Scientist: The target is alpha-soluble NSF attachment protein, with this sequence: MGRFTIAAKHHISIAEIFETELVDIEKAIAHYEQAADYYKGEESTSSANKCLLKVATYVAQLEQYQKAIEIYEQVGTNVMDSTLLKYSAKDYFFKAALCHFCVDMLNAKVSPN

The starting design is an 80-residue minibinder: SPEDRERIRARLSSIQERLERIVDRYAGSPEERRAVIRQVRRFLRRLERAETFEEFERLAGSPSFRRAIRNLIVGRPPEQ

Co-folded model of the target and the binder:
Amino acid sequence: MGRFTIAAKHHISIAEIFETELVDIEKAIAHYEQAADYYKGEESTSSANKCLLKVATYVAQLEQYQKAIEIYEQVGTNVMDSTLLKYSAKDYFFKAALCHFCVDMLNAKVSPN
Amino acid sequence: SPEDRERIRARLSSIQERLERIVDRYAGSPEERRAVIRQVRRFLRRLERAETFEEFERLAGSPSFRRAIRNLIVGRPPEQ
């Protein structure tokens, strides 16, 4: 097990504690992001994507929809390049489209047209 | 006023059509489609009760409406 994989797993454990025991979503996000970076350094795209999807869910929960869009579209595009995973892309683009809708609804409130 | 109610009705129709297009393009099952549509109907009914366009805009920007929209994406999040 490479050093980056060990570091990623430690960050996931920490993120899970913030997610479930301390209920601090922002710190959970930070640790999932760090784990994703370590998995990218190991070229473990599948594991990195799993961490990023956790981040996307939580940033959407915080109404940070632009960040969620970037992640869902990134992961969707990445799995489109995989013959095994490209059919999962539909779910990720669905969530991105819903996030775009949410942004438009909030902007319509602020910018009346 | 009748003008405000017409504006509200037109805006709600536009919102519903857009969400139906998203659901039709991306939902993976009939059950998922129905669940999302049911949630959309619930929060559009809140907006439909507005009698002025100002009230409509206030409701559309409210914290409860924003939570309802967020739940379309993440579902009902468990309190952890």
């Amino acid at each position: 097990m490479g050093r980056f994989t060990i570091a990623a797993k430690h960050h996931i454990s920490i993120a899970e504690i913030f997610e479930t025991e301390l209920v601090d979503i922002e710190k959970a996000i930070a640790h999932y992001e760090q784990a994703a970076d370590y998995y990218k350094g190991e070229e473990s795209t599948s594991s990195a994507n799993k961490c990023l999807l956790k981040v996307a869910t939580y940033v959407a929960q915080l109404e940070q929809y632009q960040k969620a869009i970037e992640i869902y579209e990134q992961v969707g595009t990445n799995v489109m390049d995989s013959t095994l995973l490209k059919y999962s892309a539909k779910d990720y683009f669905f969530k991105a489209a819903l996030c775009h809708f949410c942004v438009d609804m909030l902007n319509a409130k602020v910018s009346p047209n | 006023s009748p003008e405000d109610r017409e504006r509200i009705r037109a805006r709600l129709s536009s919102i519903q059509e857009r969400l139906e297009r998203i659901v039709d393009r991306y939902a993976g099952s009939p059950e998922e489609r129905r669940a999302v549509i049911r949630q959309v109907r619930r929060f559009l009914r809140r907006l439909e009760r507005a009698e002025t366009f100002e009230e409509f805009e206030r409701l559309a920007g409210s914290p409860s409406f924003r939570r309802a929209i967020r739940n379309l994406i993440v579902g009902r999040p468990p309190e952890q």

Where do they meet?

Colleague: Mostly along the binder's first and fourth helices, which cover a hydrophobic helical surface including target Phe94, Leu98, Phe101 and Met105. Target Glu63, Asp91 and Asp104 add negative charge. The structures and binding outcomes are all predictions; nothing is measured.

Scientist: Does Glu57Ala in the binder weaken its interaction with the target?

Colleague: Yes, it weakens the predicted interaction. Glu57, in helix 3, only grazes target Lys109 and Pro112, yet the mutant has no reliable placement. Losing a negative charge near that lysine may matter, though such light contacts explain little. The starting design remains the parent sequence, the best so far, on which each mutant is built.

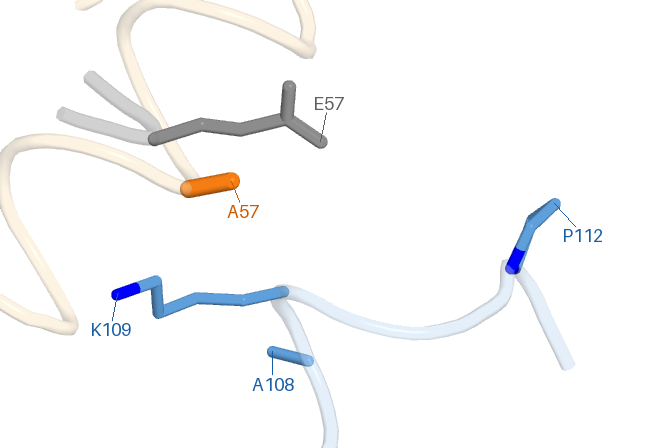
Glu57Ala near target Ala108, Lys109 and Pro112, with the old side chain gray, the new one orange and target residues blue. In every panel, a dashed line is a polar contact in that particular model; the text goes by what most predictions agree on, which may be fewer bonds.

Scientist: Do Glu32Trp and Gln80Gly weaken binding?

Colleague: Yes, in the prediction they do, so both are dropped. Glu32, in helix 2, rests against target Phe94 near the like-charged Asp91, while terminal Gln80 brushes target Val23. Tryptophan removes that repulsion but may be too bulky. With the binding arrangement uncertain, neither change can be singled out.

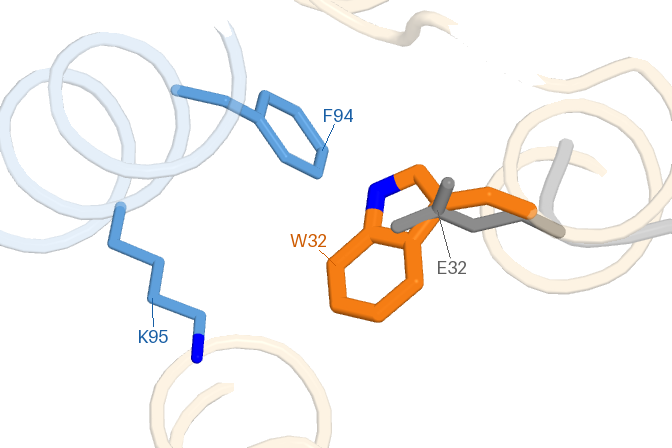
Glu32Trp beside target Phe94 and Lys95.

Scientist: Is binding gained or reduced with Glu57Tyr and Arg70Ala?

Colleague: Greatly reduced, as modelled, and neither is kept. Tyrosine removes the acid near target Lys109, and alanine removes the helix 4 side chain that reaches target Gln61. Either loss could contribute, but no dependable complex emerges to show the new contacts.

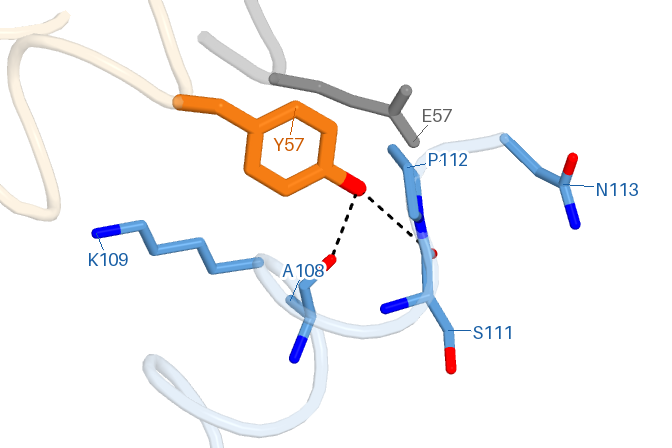
Glu57Tyr with target Lys109, Pro112 and their neighbours.

Scientist: Would Tyr26His with Arg58Met help or hurt the interaction?

Colleague: Hurt, by prediction, so the parent sequence stands. Tyr26, in helix 1, lies against target Phe93, Phe94 and Ala97, whereas Arg58, in helix 3, has no consistent partner. The mutant's placement is unresolved. Smaller, more polar histidine may suit that hydrophobic patch poorly, though its effect isn't isolated.

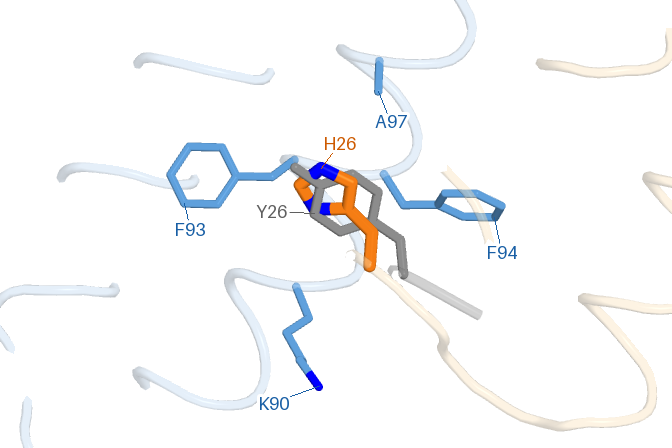
Tyr26His with target Lys90, Phe93, Phe94 and Ala97.

Scientist: Does Ile73Val weaken the interaction?

Colleague: No, the predicted interaction tightens. In helix 4, Ile73 contacts target Tyr65, Leu98, Cys99 and Cys102. Valine retains Leu98 and Cys99, and its backbone hydrogen-bonds to target Lys95. Binder Val74 also gains contact with target Ala60. Trimming one carbon may let the helix settle better. This becomes the parent sequence.

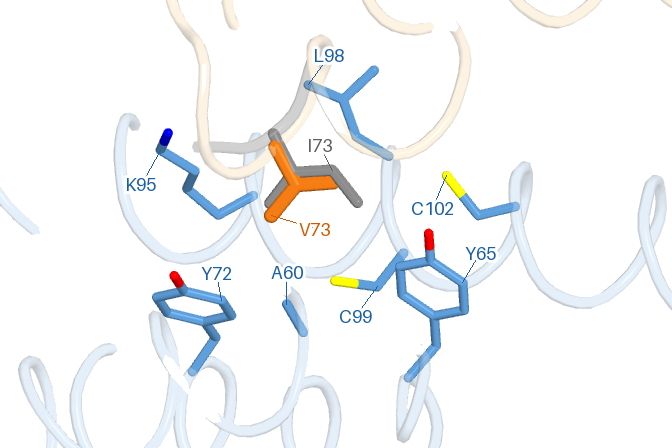
Ile73Val among target Tyr65, Lys95, Leu98, Cys99 and Cys102.

Scientist: Do Ala27Glu and Val73Phe weaken binding?

Colleague: Yes, predicted binding falls sharply, and both are discarded. Loop residue Ala27 only skims target Lys90, while Val73 fits against target Leu98 and Cys99. A phenyl ring plausibly overcrowds that spot, but the mutant has no trustworthy placement, and the glutamate could contribute.

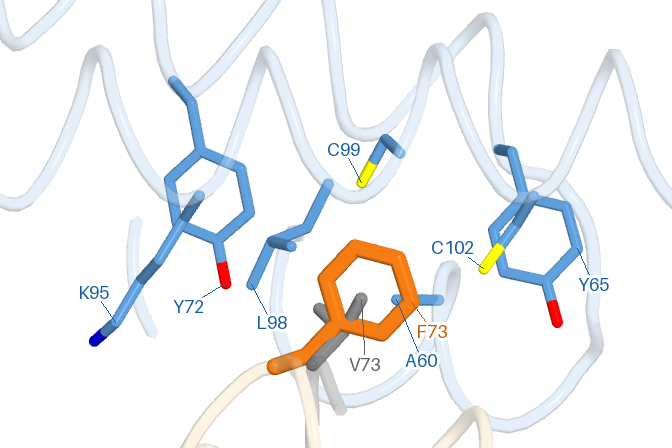
Val73Phe among target Tyr65, Lys95, Leu98 and Cys99.

Scientist: Is binding gained or reduced with Arg11Tyr and Arg76Gln?

Colleague: Neither; it's predicted to be about unchanged. In helix 1, tyrosine rests on target Ala108, which Arg11 scarcely reaches. In the tail, glutamine loses Arg76's faint contact with target Lys95. These differences may be minor or may cancel, and neither change is kept.

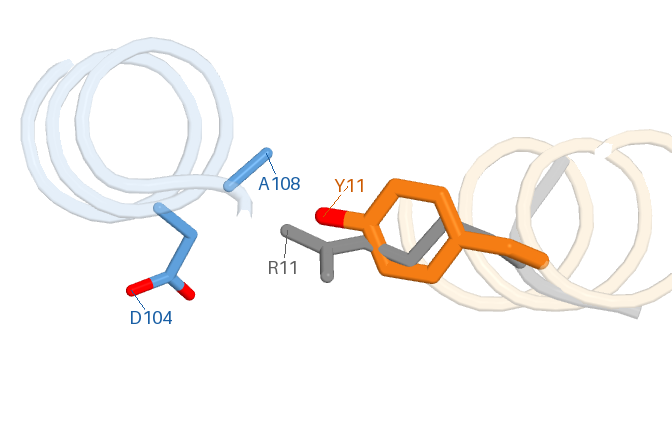
Arg11Tyr near target Asp104 and Ala108.

Scientist: Would Arg18Glu with Arg76Tyr help or hurt?

Colleague: Neither, really, in the prediction. Arg18, in helix 1, forms a salt bridge with target Asp104. Glutamate puts a like charge there instead, though it contacts target Phe101. Tyr76 lies against target Phe94 and Lys95, with a backbone hydrogen bond to the latter. Gains may offset losses; the parent sequence stays.

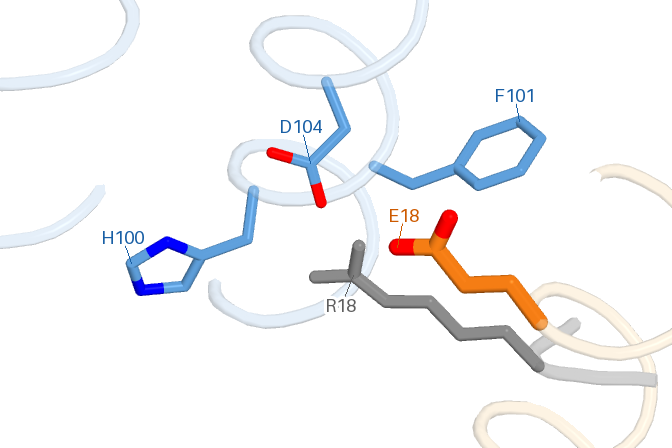
Arg18Glu with target His100, Phe101 and Asp104.

Scientist: Do Leu19Phe and Leu72Phe weaken the interaction?

Colleague: Yes, they greatly weaken the modelled interaction. These leucines, in helices 1 and 4, both meet target Phe101. Phe19 still does, but Phe72 loses it and only grazes target Lys95 and Leu98. There may be too little room for both added rings, so the leucines stay.

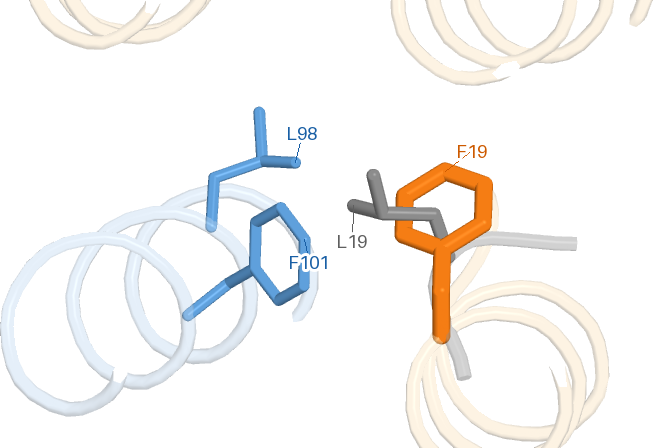
Leu19Phe beside target Leu98 and Phe101.

Scientist: Does Ile15Val weaken binding?

Colleague: No, predicted binding looks unaffected. Either side chain reaches from helix 1 to target Phe101 and Met105, suggesting that isoleucine's extra carbon is dispensable. The parent sequence keeps Ile15.

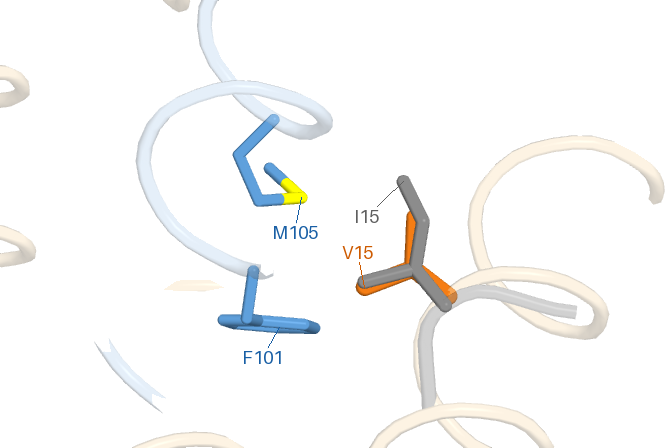
Ile15Val beside target Phe101 and Met105.

Scientist: Is binding gained or reduced with Val36Ile?

Colleague: Neither; computed binding is much the same. Isoleucine, in helix 2, turns a glancing contact with target Phe94 into fuller packing, and binder Arg18 now lies against target Asp104. The added contact brings no evident benefit, and Val36 stays.

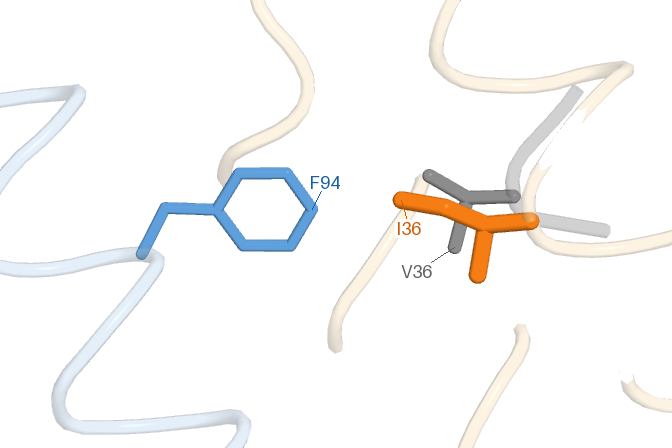
Val36Ile beside target Phe94.

Scientist: Would Ile15Thr with Val73Lys help or hurt?

Colleague: Hurt badly, by prediction, and neither is kept. Threonine brings a hydroxyl where Ile15 meets target Phe101 and Met105. Lysine brings length and charge where Val73 meets target Leu98 and Cys99, near Lys95. No convincing complex emerges, perhaps because burying polar groups on these surfaces is costly.

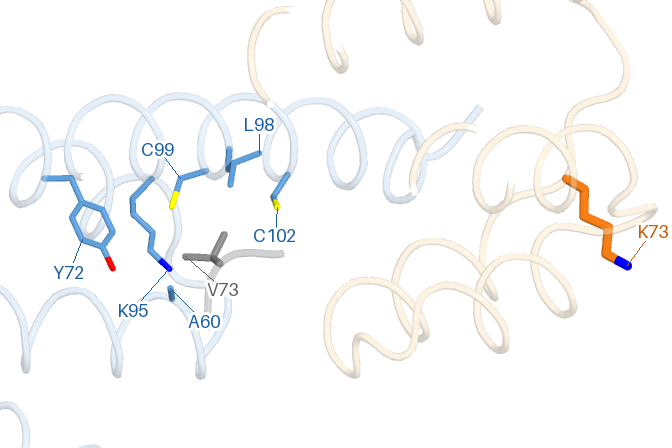
Val73Lys, laid onto the earlier design's pose, with target Lys95, Leu98, Cys99 and Cys102.

Scientist: Do Gly61Arg and Ile69Leu weaken the interaction?

Colleague: No, the modelled interaction tightens, and both join the parent sequence. Gly61, in helix 3, hardly reaches target Lys109. Arginine lies along that lysine despite their like charges and hydrogen-bonds to the backbone of target Leu106. In helix 4, leucine keeps isoleucine's contacts with target Cys102 and Met105 and adds Phe101 and Leu106. Binder Arg18 and Arg70 also gain packing against target Asp104 and Glu63, respectively. Arginine's reach, leucine's different branching, or both could be responsible.

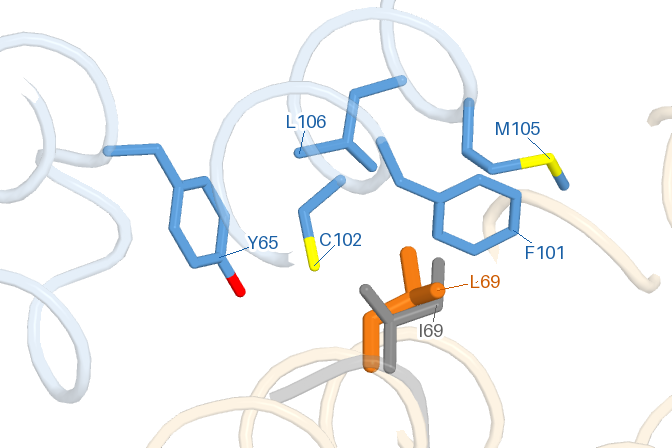
Ile69Leu among target Phe101, Cys102, Met105 and Leu106.

Scientist: Do Arg7Met and Arg25Leu weaken binding?

Colleague: Yes, they are expected to, so both helix 1 arginines stay. Met7 trades a hydrogen bond to target Asn113 for contact with Pro112, while position 25 skims target Lys90 either way. Binder Phe53 and Phe56 gain contacts around target Val110, which may not make up for the lost hydrogen bond or charges.

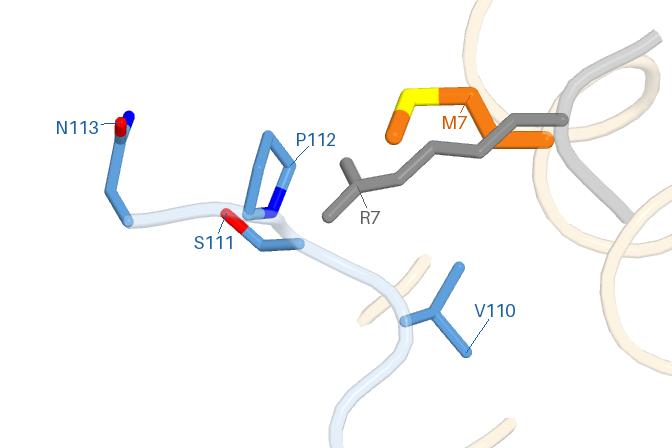
Arg7Met near target Val110, Ser111, Pro112 and Asn113.

Scientist: Is binding gained or reduced with Arg18Gln and Glu79Pro?

Colleague: Gained, according to the prediction, and both are carried forward. Glutamine keeps contact with target Phe101 and replaces the salt bridge to Asp104 with a hydrogen bond. Binder Ile22 also gains contact with that phenylalanine. Position 79 has no lasting partner before or after. Glutamine might fit more neatly, or proline might stiffen the tail; this pair can't separate them.

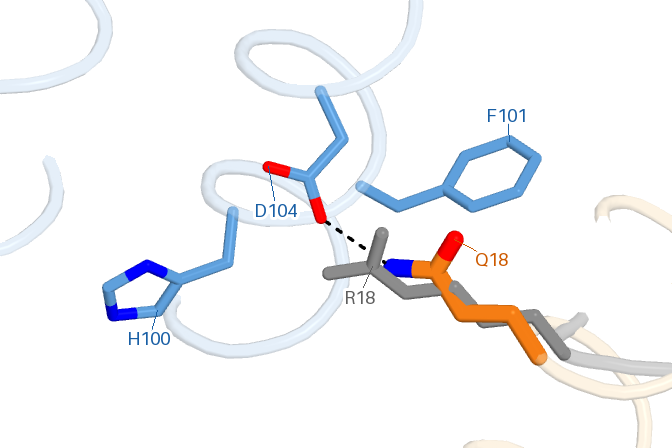
Arg18Gln with target His100, Phe101 and Asp104.

Scientist: Would Leu72Ile with Pro77Glu help or hurt?

Colleague: Hurt, as computed, so the parent sequence is unchanged. Leu72 rests on target Phe101, whereas isoleucine meets target Leu98 instead. Tail position 77 makes no stable contact in either form. Branching nearer the backbone at 72 may spoil the fit, though this pair alone can't establish that.

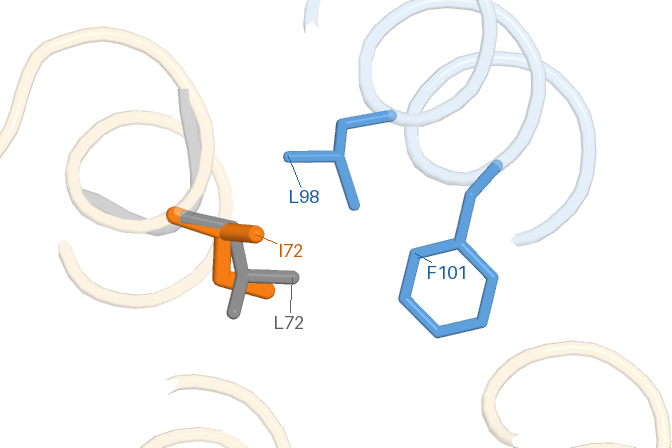
Leu72Ile beside target Leu98 and Phe101.

Scientist: Does Ile15Met weaken the interaction?

Colleague: No, the predicted interaction is essentially unaffected. Methionine keeps contact with target Met105 but loses Phe101, which other binder residues may cover well enough. Ile15 stays.

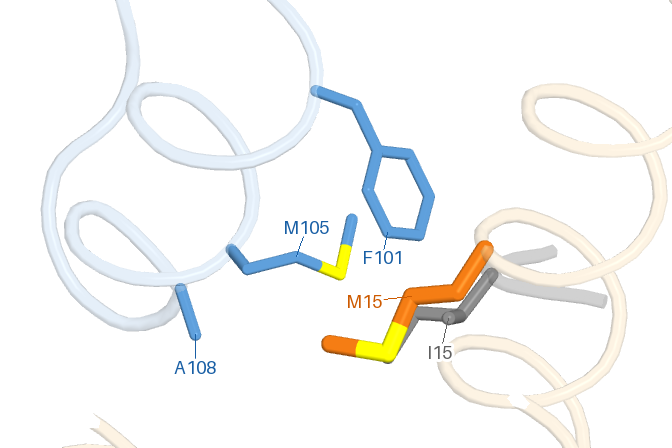
Ile15Met with target Phe101, Met105 and Ala108.

Scientist: Does Pro77Glu alone weaken binding?

Colleague: No, modelled binding looks unaffected, and Pro77 stays. Neither residue engages the target consistently. That points to Leu72Ile as the likely cause of the loss when the two are paired.

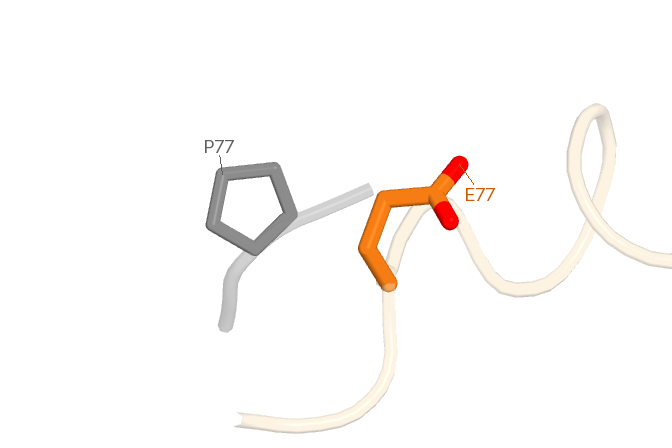
Pro77Glu, with the old binder laid onto the new pose and no target residue close enough to draw.

Scientist: Is binding gained or reduced with Leu69Phe and Arg76Tyr?

Colleague: Greatly reduced, in the prediction, and neither is kept. Leu69 meets target Cys102, Met105 and Leu106; phenylalanine meets Phe101 and Met105. Binder Phe65 loses its packing against target Met105, as does Arg70 against target Glu63, suggesting that the ring displaces helix 4. Also, in this parent sequence Arg76 forms a salt bridge with target Asp91 and rests on Phe94, while tyrosine finds no regular partner. Both changes may contribute.

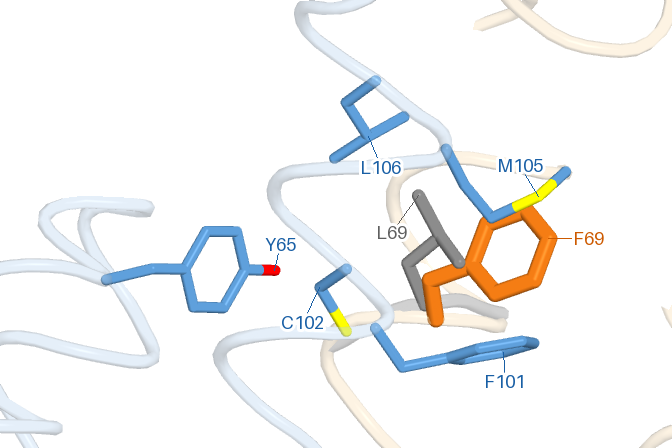
Leu69Phe among target Phe101, Cys102, Met105 and Leu106.

Scientist: Which design is best overall?

Colleague: The one combining Arg18Gln, Gly61Arg, Ile69Leu, Ile73Val and Glu79Pro. It is predicted to bind far better than the start, with a confidently modelled interface.

Its sequence is: SPEDRERIRARLSSIQEQLERIVDRYAGSPEERRAVIRQVRRFLRRLERAETFEEFERLARSPSFRRALRNLVVGRPPPQ

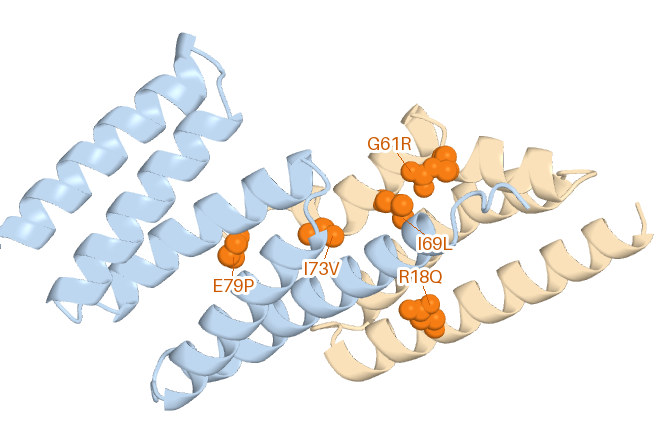
The whole final complex, with the target pale blue, the binder pale orange and side chains that differ from the start as orange spheres.

Scientist: So what does this target want from a binder?

Colleague: The predictions favor closely fitted hydrophobic side chains on helices 1 and 4. On helix 1, binder Ile15, Leu19, Ile22 and Tyr26 cover the target surface from Phe93 to Met105, and position 15 also tolerates valine or methionine. Helix 4 appears more selective. It favors a small valine at 73 against target Leu98 and Cys99, leucine at 72 against target Phe101, and an aliphatic residue such as leucine at 69, which joins binder Phe65 on target Met105.

Around that core, the favored design makes polar contacts: Gln18 with target Asp104, Arg61 with the backbone of target Leu106, Arg66 and Arg70 with target Glu63, and Arg76 with target Asp91. Of the retained changes, only Ile73Val shows its predicted benefit in isolation.

The predictions argue against alanine at binder position 57 and probably isoleucine at 72. On the less certain evidence of paired changes, they also disfavor phenylalanine at 19, 69, 72 or 73, lysine at 73 and histidine at 26. On this hydrophobic surface, they favor matching the shape over adding bulk.